Interviewer: The starting design is a nanobody against a phage tail assembly protein from Gammaproteobacteria.

Target: MTQENRLPGWLTLDADAALVRLSRPAQCNGVSVDTLTLRAPTVRDIRLAGKVAGDDAEERELQLFASLAQVSRQDLEGLKLSDYQRLQGAYFRLVQDDTDDTFAYASTGEAPGH

Nanobody: EVQLVESGGGVVQPGGSLRLSCAASGFTLSSYLMYWYRQAAGIERELIATIFPRGKIYYVDSVKGRFTISRDNSENTMYLQMNSLRAEDTGLYYCARDRPGNSVKKYWGQGTLVTVSS

Predicted starting complex, target first:
Amino acid sequence: MTQENRLPGWLTLDADAALVRLSRPAQCNGVSVDTLTLRAPTVRDIRLAGKVAGDDAEERELQLFASLAQVSRQDLEGLKLSDYQRLQGAYFRLVQDDTDDTFAYASTGEAPGH
Amino acid sequence: EVQLVESGGGVVQPGGSLRLSCAASGFTLSSYLMYWYRQAAGIERELIATIFPRGKIYYVDSVKGRFTISRDNSENTMYLQMNSLRAEDTGLYYCARDRPGNSVKKYWGQGTLVTVSS
Repeated sequence: MTQENRLPGWLTLDADAALVRLSRPAQCNGVSVDTLTLRAPTVRDIRLAGKVAGDDAEERELQLFASLAQVSRQDLEGLKLSDYQRLQGAYFRLVQDDTDDTFAYASTGEAPGH
Repeated sequence: EVQLVESGGGVVQPGGSLRLSCAASGFTLSSYLMYWYRQAAGIERELIATIFPRGKIYYVDSVKGRFTISRDNSENTMYLQMNSLRAEDTGLYYCARDRPGNSVKKYWGQGTLVTVSS
């Protein structure tokens, strides 16, 4: 079943990107924003974050999210903690293998989304 | 090179309807996240709707059920159908696309003015 009622109100996403609403505006790249967009990670993204951060899992995540959102890691450190946790929730969902396309395929011609 | 041109704004009574257009050039509109924002006088721009390349759509609660975002890929144009308009919908409406390598800065159009008054 298309599970439109299973996402938090601050999150909208598809297979390629997530739009994350922040609970309050934040400064990113010198601009005040109320949303951030994360692209779905590639294997290269994961490798590059690990290469920079080494054994520090929190630093690895900061480097990864900075790349996916196209902001600096310093900008991410400035987020309200609950807003950073929204990015974590968005990332978790972006990396899941979700192939439930029932709405698309029930409307014919959309399986696989044509 | 990237250009966005909004049109379709005007003066309308409460309960009325308007359809805004966002004509895009310099890129294929359906390949990008596209946004509608609005700005009332003295207030920061507010995101009101988003359409994803694959067609996923987001609306803020204040417009959900009244506004419909859509696009016509053959015309490279995005639309915002606005129904049941209220005085608080008055403002300058912009379409936008993310800039390359920067998800927080955007290309903006010049805006089209919507005035809802009796």

How does it sit?

Designer: It has no reliable placement, so its residues have no assignable contacts. All structures and outcomes here are computed, not measured. Numbering runs sequentially along each chain, not by an antibody scheme. Each variant is compared with the parent sequence, the best nanobody so far.

Interviewer: What does p.Asp98His/p.Ser103His do in CDR3, the third binding loop?

Designer: It ranks lower. Trading an acid and a small hydroxyl for two imidazole rings leaves the placement uncertain, so no contacts explain the drop.

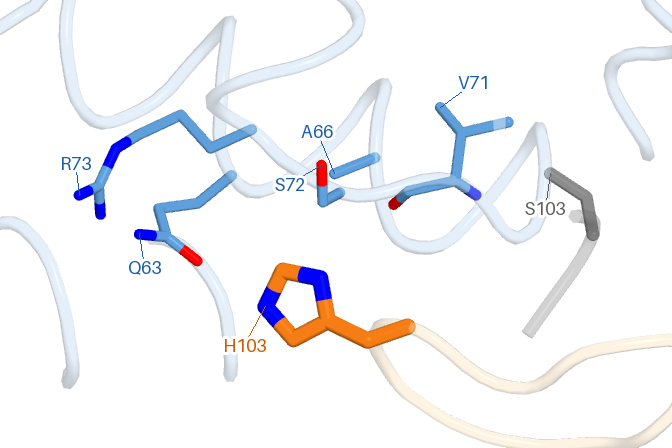
The p.Ser103His swap near target Gln63, Val71 and Arg73, old binder overlaid on the new pose, with the old side chain gray, the new orange and target residues blue. Here and below, any dashes link polar atoms that lie close in one sampled model; a bond that most other predictions lack is treated as absent in the text.

Interviewer: And p.Tyr35Ala/p.Arg54His, in CDR1 and CDR2?

Designer: Removing an aromatic ring and most of a positive charge is predicted to be harmful. The nanobody still finds no definite site.

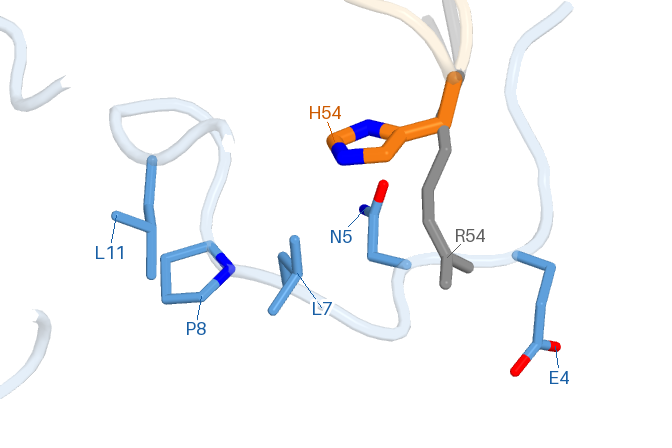
The p.Arg54His swap near target Glu4, Leu7 and Leu11, old binder overlaid.

Interviewer: What about p.Phe52Asn/p.Gly101Ser?

Designer: This makes a CDR2 position polar and restricts a flexible CDR3 position. It ranks lower, with no trustworthy interface to show why.

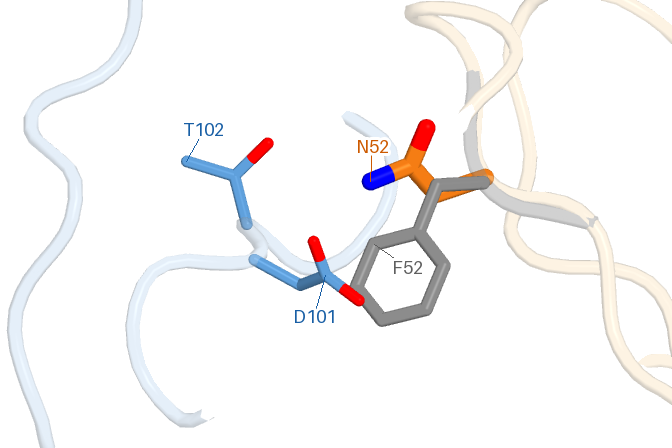
The p.Phe52Asn swap near target Asp101 and Thr102, old binder overlaid.

Interviewer: How does p.Leu33Gln/p.Lys105Leu fare?

Designer: CDR1 loses a hydrophobic side chain while CDR3 gains one in place of a charge. The pair is predicted to be harmful, and the pose stays unresolved.

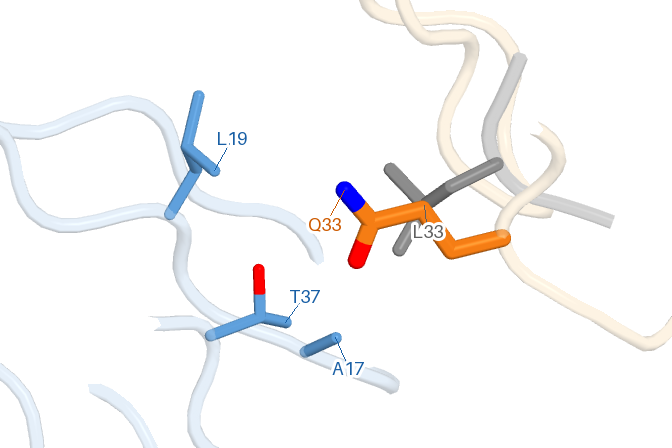
The p.Leu33Gln swap beside target Ala17, Leu19 and Thr37.

Interviewer: And p.Tyr58Thr/p.Asn102Asp?

Designer: With a smaller side chain in CDR2 and an extra acid in CDR3, it ranks lower. Its contacts are too uncertain to interpret.

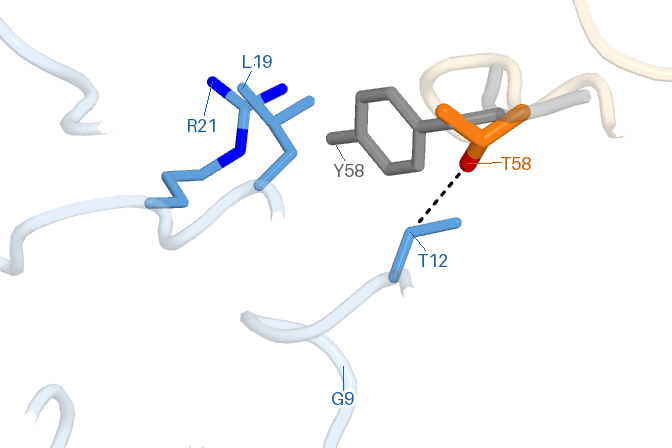
The p.Tyr58Thr swap beside target Thr12, Leu19 and Arg21.

Interviewer: What happens with p.Gly101Phe/p.Ser103Trp?

Designer: Two small CDR3 residues become large aromatics, which is predicted to be harmful. The added surface yields no settled interface.

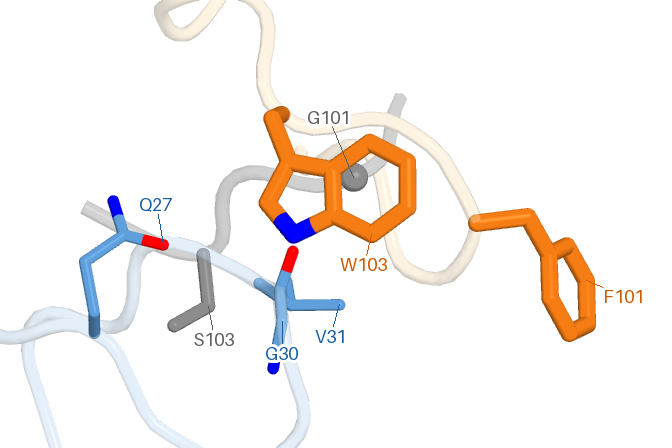
The p.Gly101Phe/p.Ser103Trp swaps near target Gln27, Gly30 and Val31, old binder overlaid.

Interviewer: And with p.Thr50Tyr/p.Val104Asp?

Designer: CDR2 gains a ring, and a hydrophobic CDR3 residue turns acidic. The variant ranks lower, again without a dependable pose.

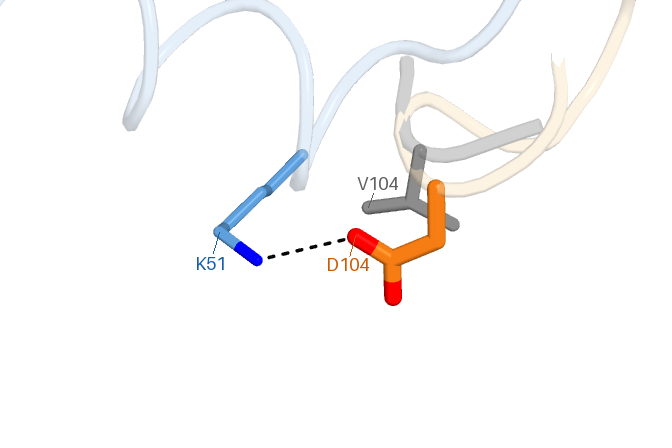
The p.Val104Asp swap near target Lys51, old binder overlaid.

Interviewer: What about p.Lys56Trp/p.Asn102His?

Designer: Rings replace a CDR2 charge and a CDR3 amide. That is predicted to be harmful, for no clear structural reason, and the starting design remains the parent sequence.

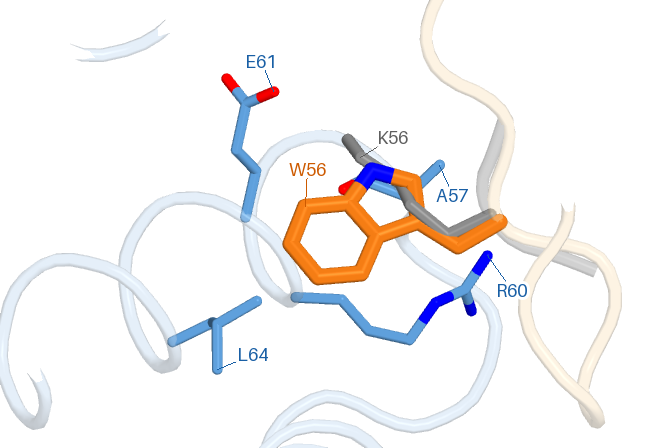
The p.Lys56Trp swap near target Arg60, Glu61 and Leu64, old binder overlaid.

Interviewer: How does p.Lys56Thr/p.Tyr58Trp fare?

Designer: Neither original CDR2 residue has a defined partner. The variant ranks higher and becomes the parent sequence. A pose emerges, with binder Trp58 against target Thr12 and Arg21, while binder Thr56 grazes target Thr12, Leu13 and Asp14. The broad indole may anchor the loop across these strands, although neither swap is tested alone.

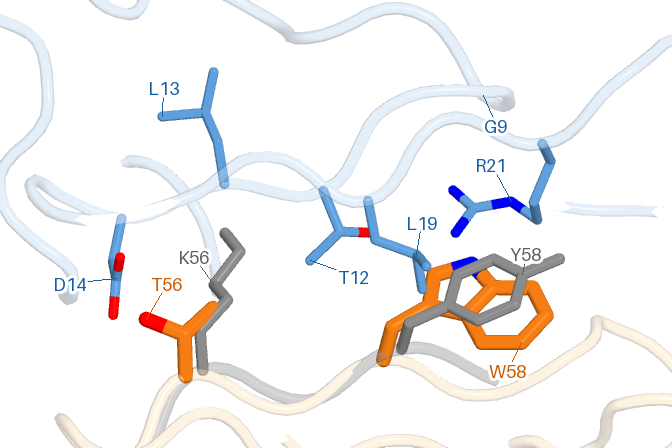
The p.Lys56Thr/p.Tyr58Trp swaps beside target Thr12, Asp14 and Arg21.

Interviewer: What does p.Trp58Asn/p.Gly101Thr do?

Designer: Trp58 rests on target Thr12 and Arg21, and the Gly101 backbone hydrogen-bonds to target Gln70. The variant ranks far lower and loses its defined pose. Asparagine probably cannot cover the indole's surface, and threonine may strain a backbone shape that glycine permits.

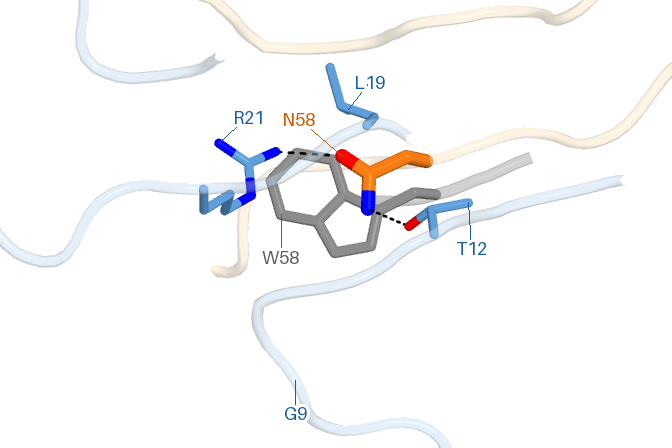
The p.Trp58Asn swap beside target Thr12, Leu19 and Arg21.

Interviewer: And p.Tyr35Val/p.Phe52Asn?

Designer: Tyr35 hydrogen-bonds to target Thr37, while Phe52 lies across target Thr12, Leu13, Asp14, Ala17 and Leu19. Replacing both is predicted to be very harmful, and the placement becomes uncertain. Valine lacks the hydroxyl, and asparagine seems too small and polar for that partly hydrophobic patch.

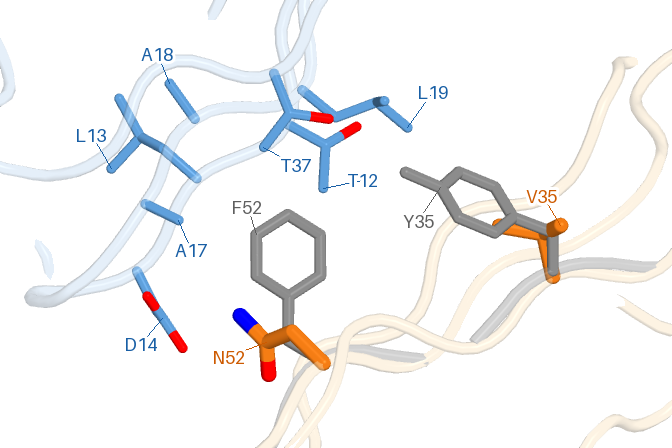
The p.Tyr35Val/p.Phe52Asn swaps on the earlier pose, near target Leu13, Leu19 and Thr37.

Interviewer: What about p.Phe52Val/p.Arg54Tyr?

Designer: Phe52 covers that patch, and Arg54 forms a salt bridge with target Asp16. This ranks far lower, with no reliable pose. Valine is hydrophobic but may lack the reach, while neutral tyrosine cannot supply the charge pairing.

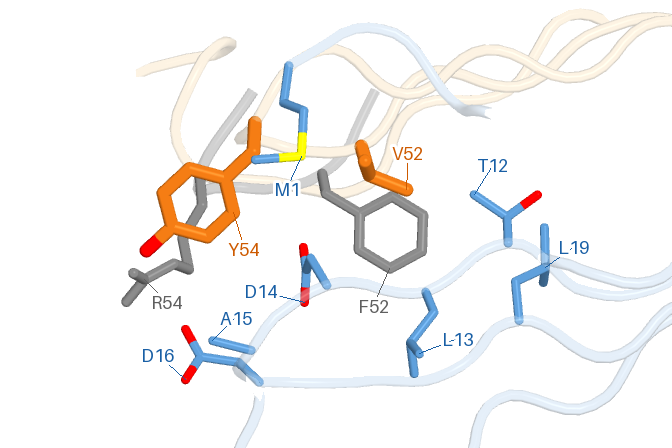
The p.Phe52Val/p.Arg54Tyr swaps beside target Asp14, Asp16 and Leu19.

Interviewer: And p.Phe52Lys/p.Lys105Phe?

Designer: Phe52 sits on the target strands, whereas Lys105 only brushes target Asn29 and Val31. The exchange is predicted to be very harmful and leaves no clear interface. Putting a charge against target Leu19 could be costly, though the new CDR3 ring may contribute too.

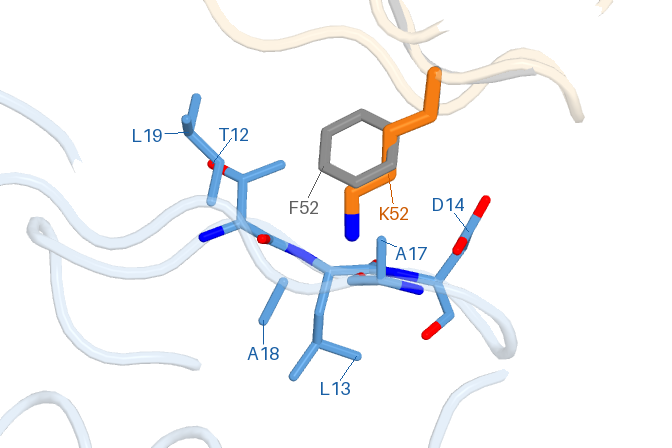
The p.Phe52Lys swap on the earlier pose, near target Asp14, Ala17 and Leu19.

Interviewer: How about p.Phe52Arg/p.Asn102Tyr?

Designer: Phe52 has target Asp14 among its neighbours, and Asn102 hydrogen-bonds to target Asn29 and, through its backbone, target Gln70. The variant ranks far lower and cannot be placed reliably. The nearby acid may not compensate for burying arginine, and tyrosine may be too bulky for asparagine's bonding geometry.

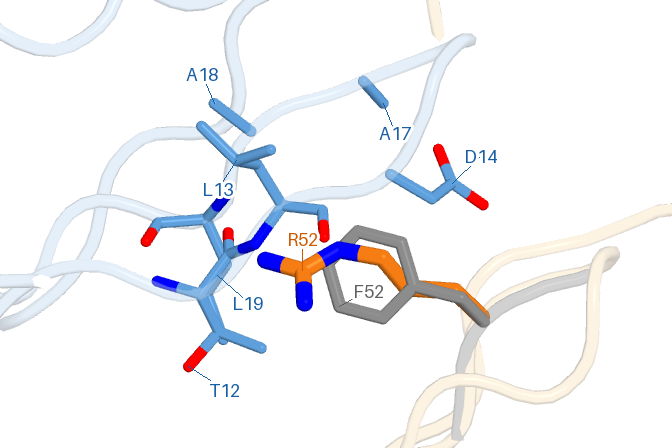
The p.Phe52Arg swap on the earlier pose, near target Leu13, Asp14 and Leu19.

Interviewer: What happens with p.Tyr35Arg/p.Phe52Ile?

Designer: These replace the binder's hydroxyl partner for target Thr37 and its ring over target Leu19. The pair is predicted to be very harmful, and the pose is lost. Branched isoleucine may imitate a flat ring poorly, and arginine brings charge to a neutral contact.

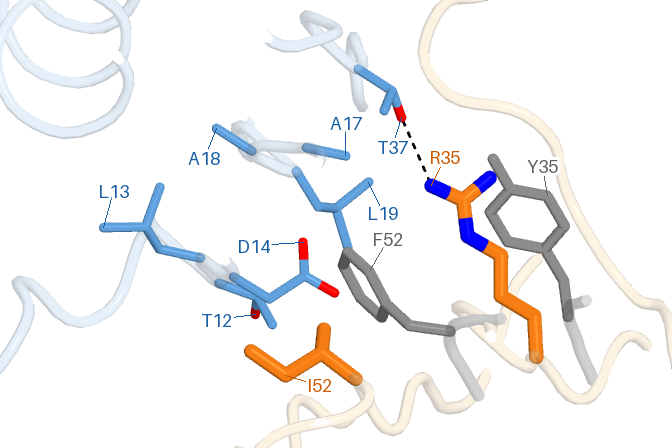
The p.Tyr35Arg/p.Phe52Ile swaps beside target Ala17, Leu19 and Thr37.

Interviewer: And with p.Asp98Asn/p.Lys105Leu?

Designer: In CDR3, Asp98 grazes target Thr37, and Lys105 skims target Asn29 and Val31. The variant ranks far higher and becomes the parent sequence.

Neither new residue keeps a steady contact, but the interface shifts. Binder framework residue Tyr37 gains a hydrogen bond to target Asp34, binder Arg54 packs against target Asp16, and the backbone of binder Gly101 bonds to target Thr37. Meanwhile, binder Tyr35 loses its bond to that threonine, and binder Ser103 and Val104 stop packing against target Gln70 and Cys28, respectively.

Removing two charges may let CDR3 settle differently, but the direct contacts don't explain the gain. Leu105 also appears alongside Gln33 in an earlier, lower-ranking variant, so it guarantees nothing alone.

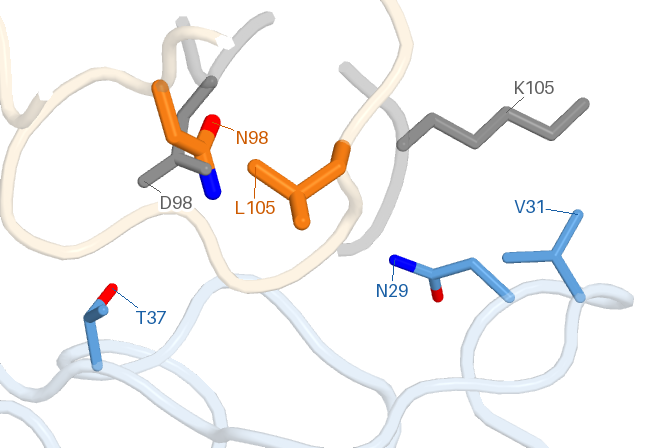
The p.Asp98Asn/p.Lys105Leu swaps with target Asn29, Val31 and Thr37.

Interviewer: What does p.Thr50Ile/p.Trp58Gln do?

Designer: Thr50 touches target Leu19, and Trp58 spans target Thr12 and Arg21. The variant ranks far lower, without a settled pose. Isoleucine might crowd its neighbour, and glutamine probably offers too little flat surface, consistent with the threonine and asparagine variants at binder position 58.

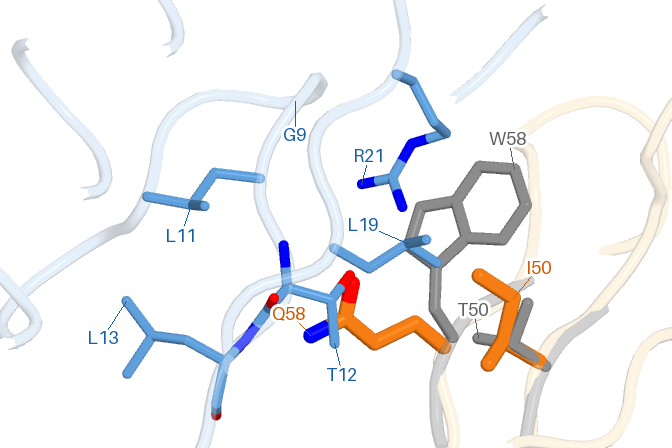
The p.Thr50Ile/p.Trp58Gln swaps on the earlier pose, near target Thr12, Leu19 and Arg21.

Interviewer: And p.Tyr35Gln/p.Ser103Glu?

Designer: Tyr35 now leans on target Leu19. Ser103 nestles against target Leu36, hydrogen-bonds to the backbones of target Thr37 and Ala69, and pairs its own backbone with that alanine. The swaps are predicted to be very harmful, leaving the placement undefined. Glutamate is probably too long and charged for serine's niche, and glutamine gives up aromatic packing.

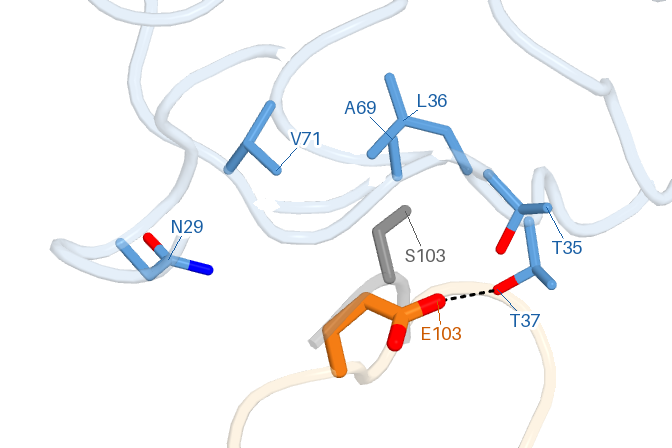
The p.Ser103Glu swap beside target Leu36, Thr37 and Ala69.

Interviewer: How does p.Arg99Thr/p.Val104Leu fare?

Designer: In CDR3, Arg99 lightly touches target Thr37, and Val104 fits against target Asn29 and Val31. This ranks far lower. Thr99 still grazes target Thr37, Leu104 only brushes target Cys28 and Val31, and binder Leu33 loses its packing on target Thr37. The longer leucine may fit poorly, or arginine may have supported the loop's shape.

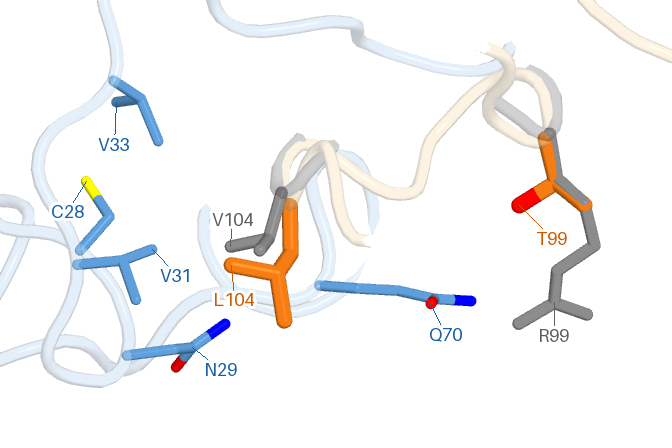
The p.Arg99Thr/p.Val104Leu swaps with target Cys28, Asn29 and Val31.

Interviewer: Which design is best overall?

Designer: The one carrying p.Lys56Thr/p.Tyr58Trp/p.Asp98Asn/p.Lys105Leu. It ranks far higher than the start, with moderate confidence in its predicted interface.

Its sequence is: EVQLVESGGGVVQPGGSLRLSCAASGFTLSSYLMYWYRQAAGIERELIATIFPRGTIWYVDSVKGRFTISRDNSENTMYLQMNSLRAEDTGLYYCARNRPGNSVLKYWGQGTLVTVSS

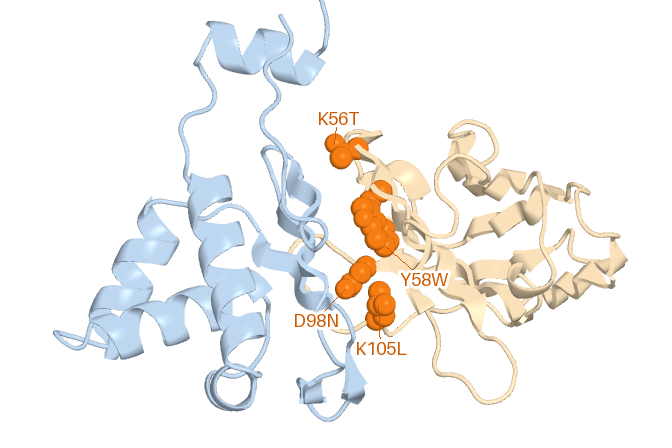
The whole final complex, target pale blue and binder pale orange, with side chains that differ from the start as orange spheres.

Interviewer: What does this target want from a binder?

Designer: The predictions favor aromatic cover for its strands: binder Phe52 on the patch around target Leu13 and Leu19, and binder Trp58 across target Thr12 and Arg21. Binder Tyr35 and Thr50 add packing on target Leu19, as binder Leu33 does on target Thr37. Around these, they favor a positive charge at binder position 54 for target Asp16, and the hydroxyl of binder Tyr37 for target Asp34.

In CDR3, they favor compact residues. Binder Gly101, Asn102 and Ser103 share hydrogen bonds to target Thr37, Ala69 and Gln70, while binder Val104 meets target Asn29 and Val31. Neutral Asn98 and Leu105 flank this stretch and appear to help indirectly, as a pair.

The predictions argue against shrinking or charging the contacting aromatics, removing the salt bridge, or enlarging binder positions 101 to 104. Since every variant carries two swaps, each preference at a single position remains an inference.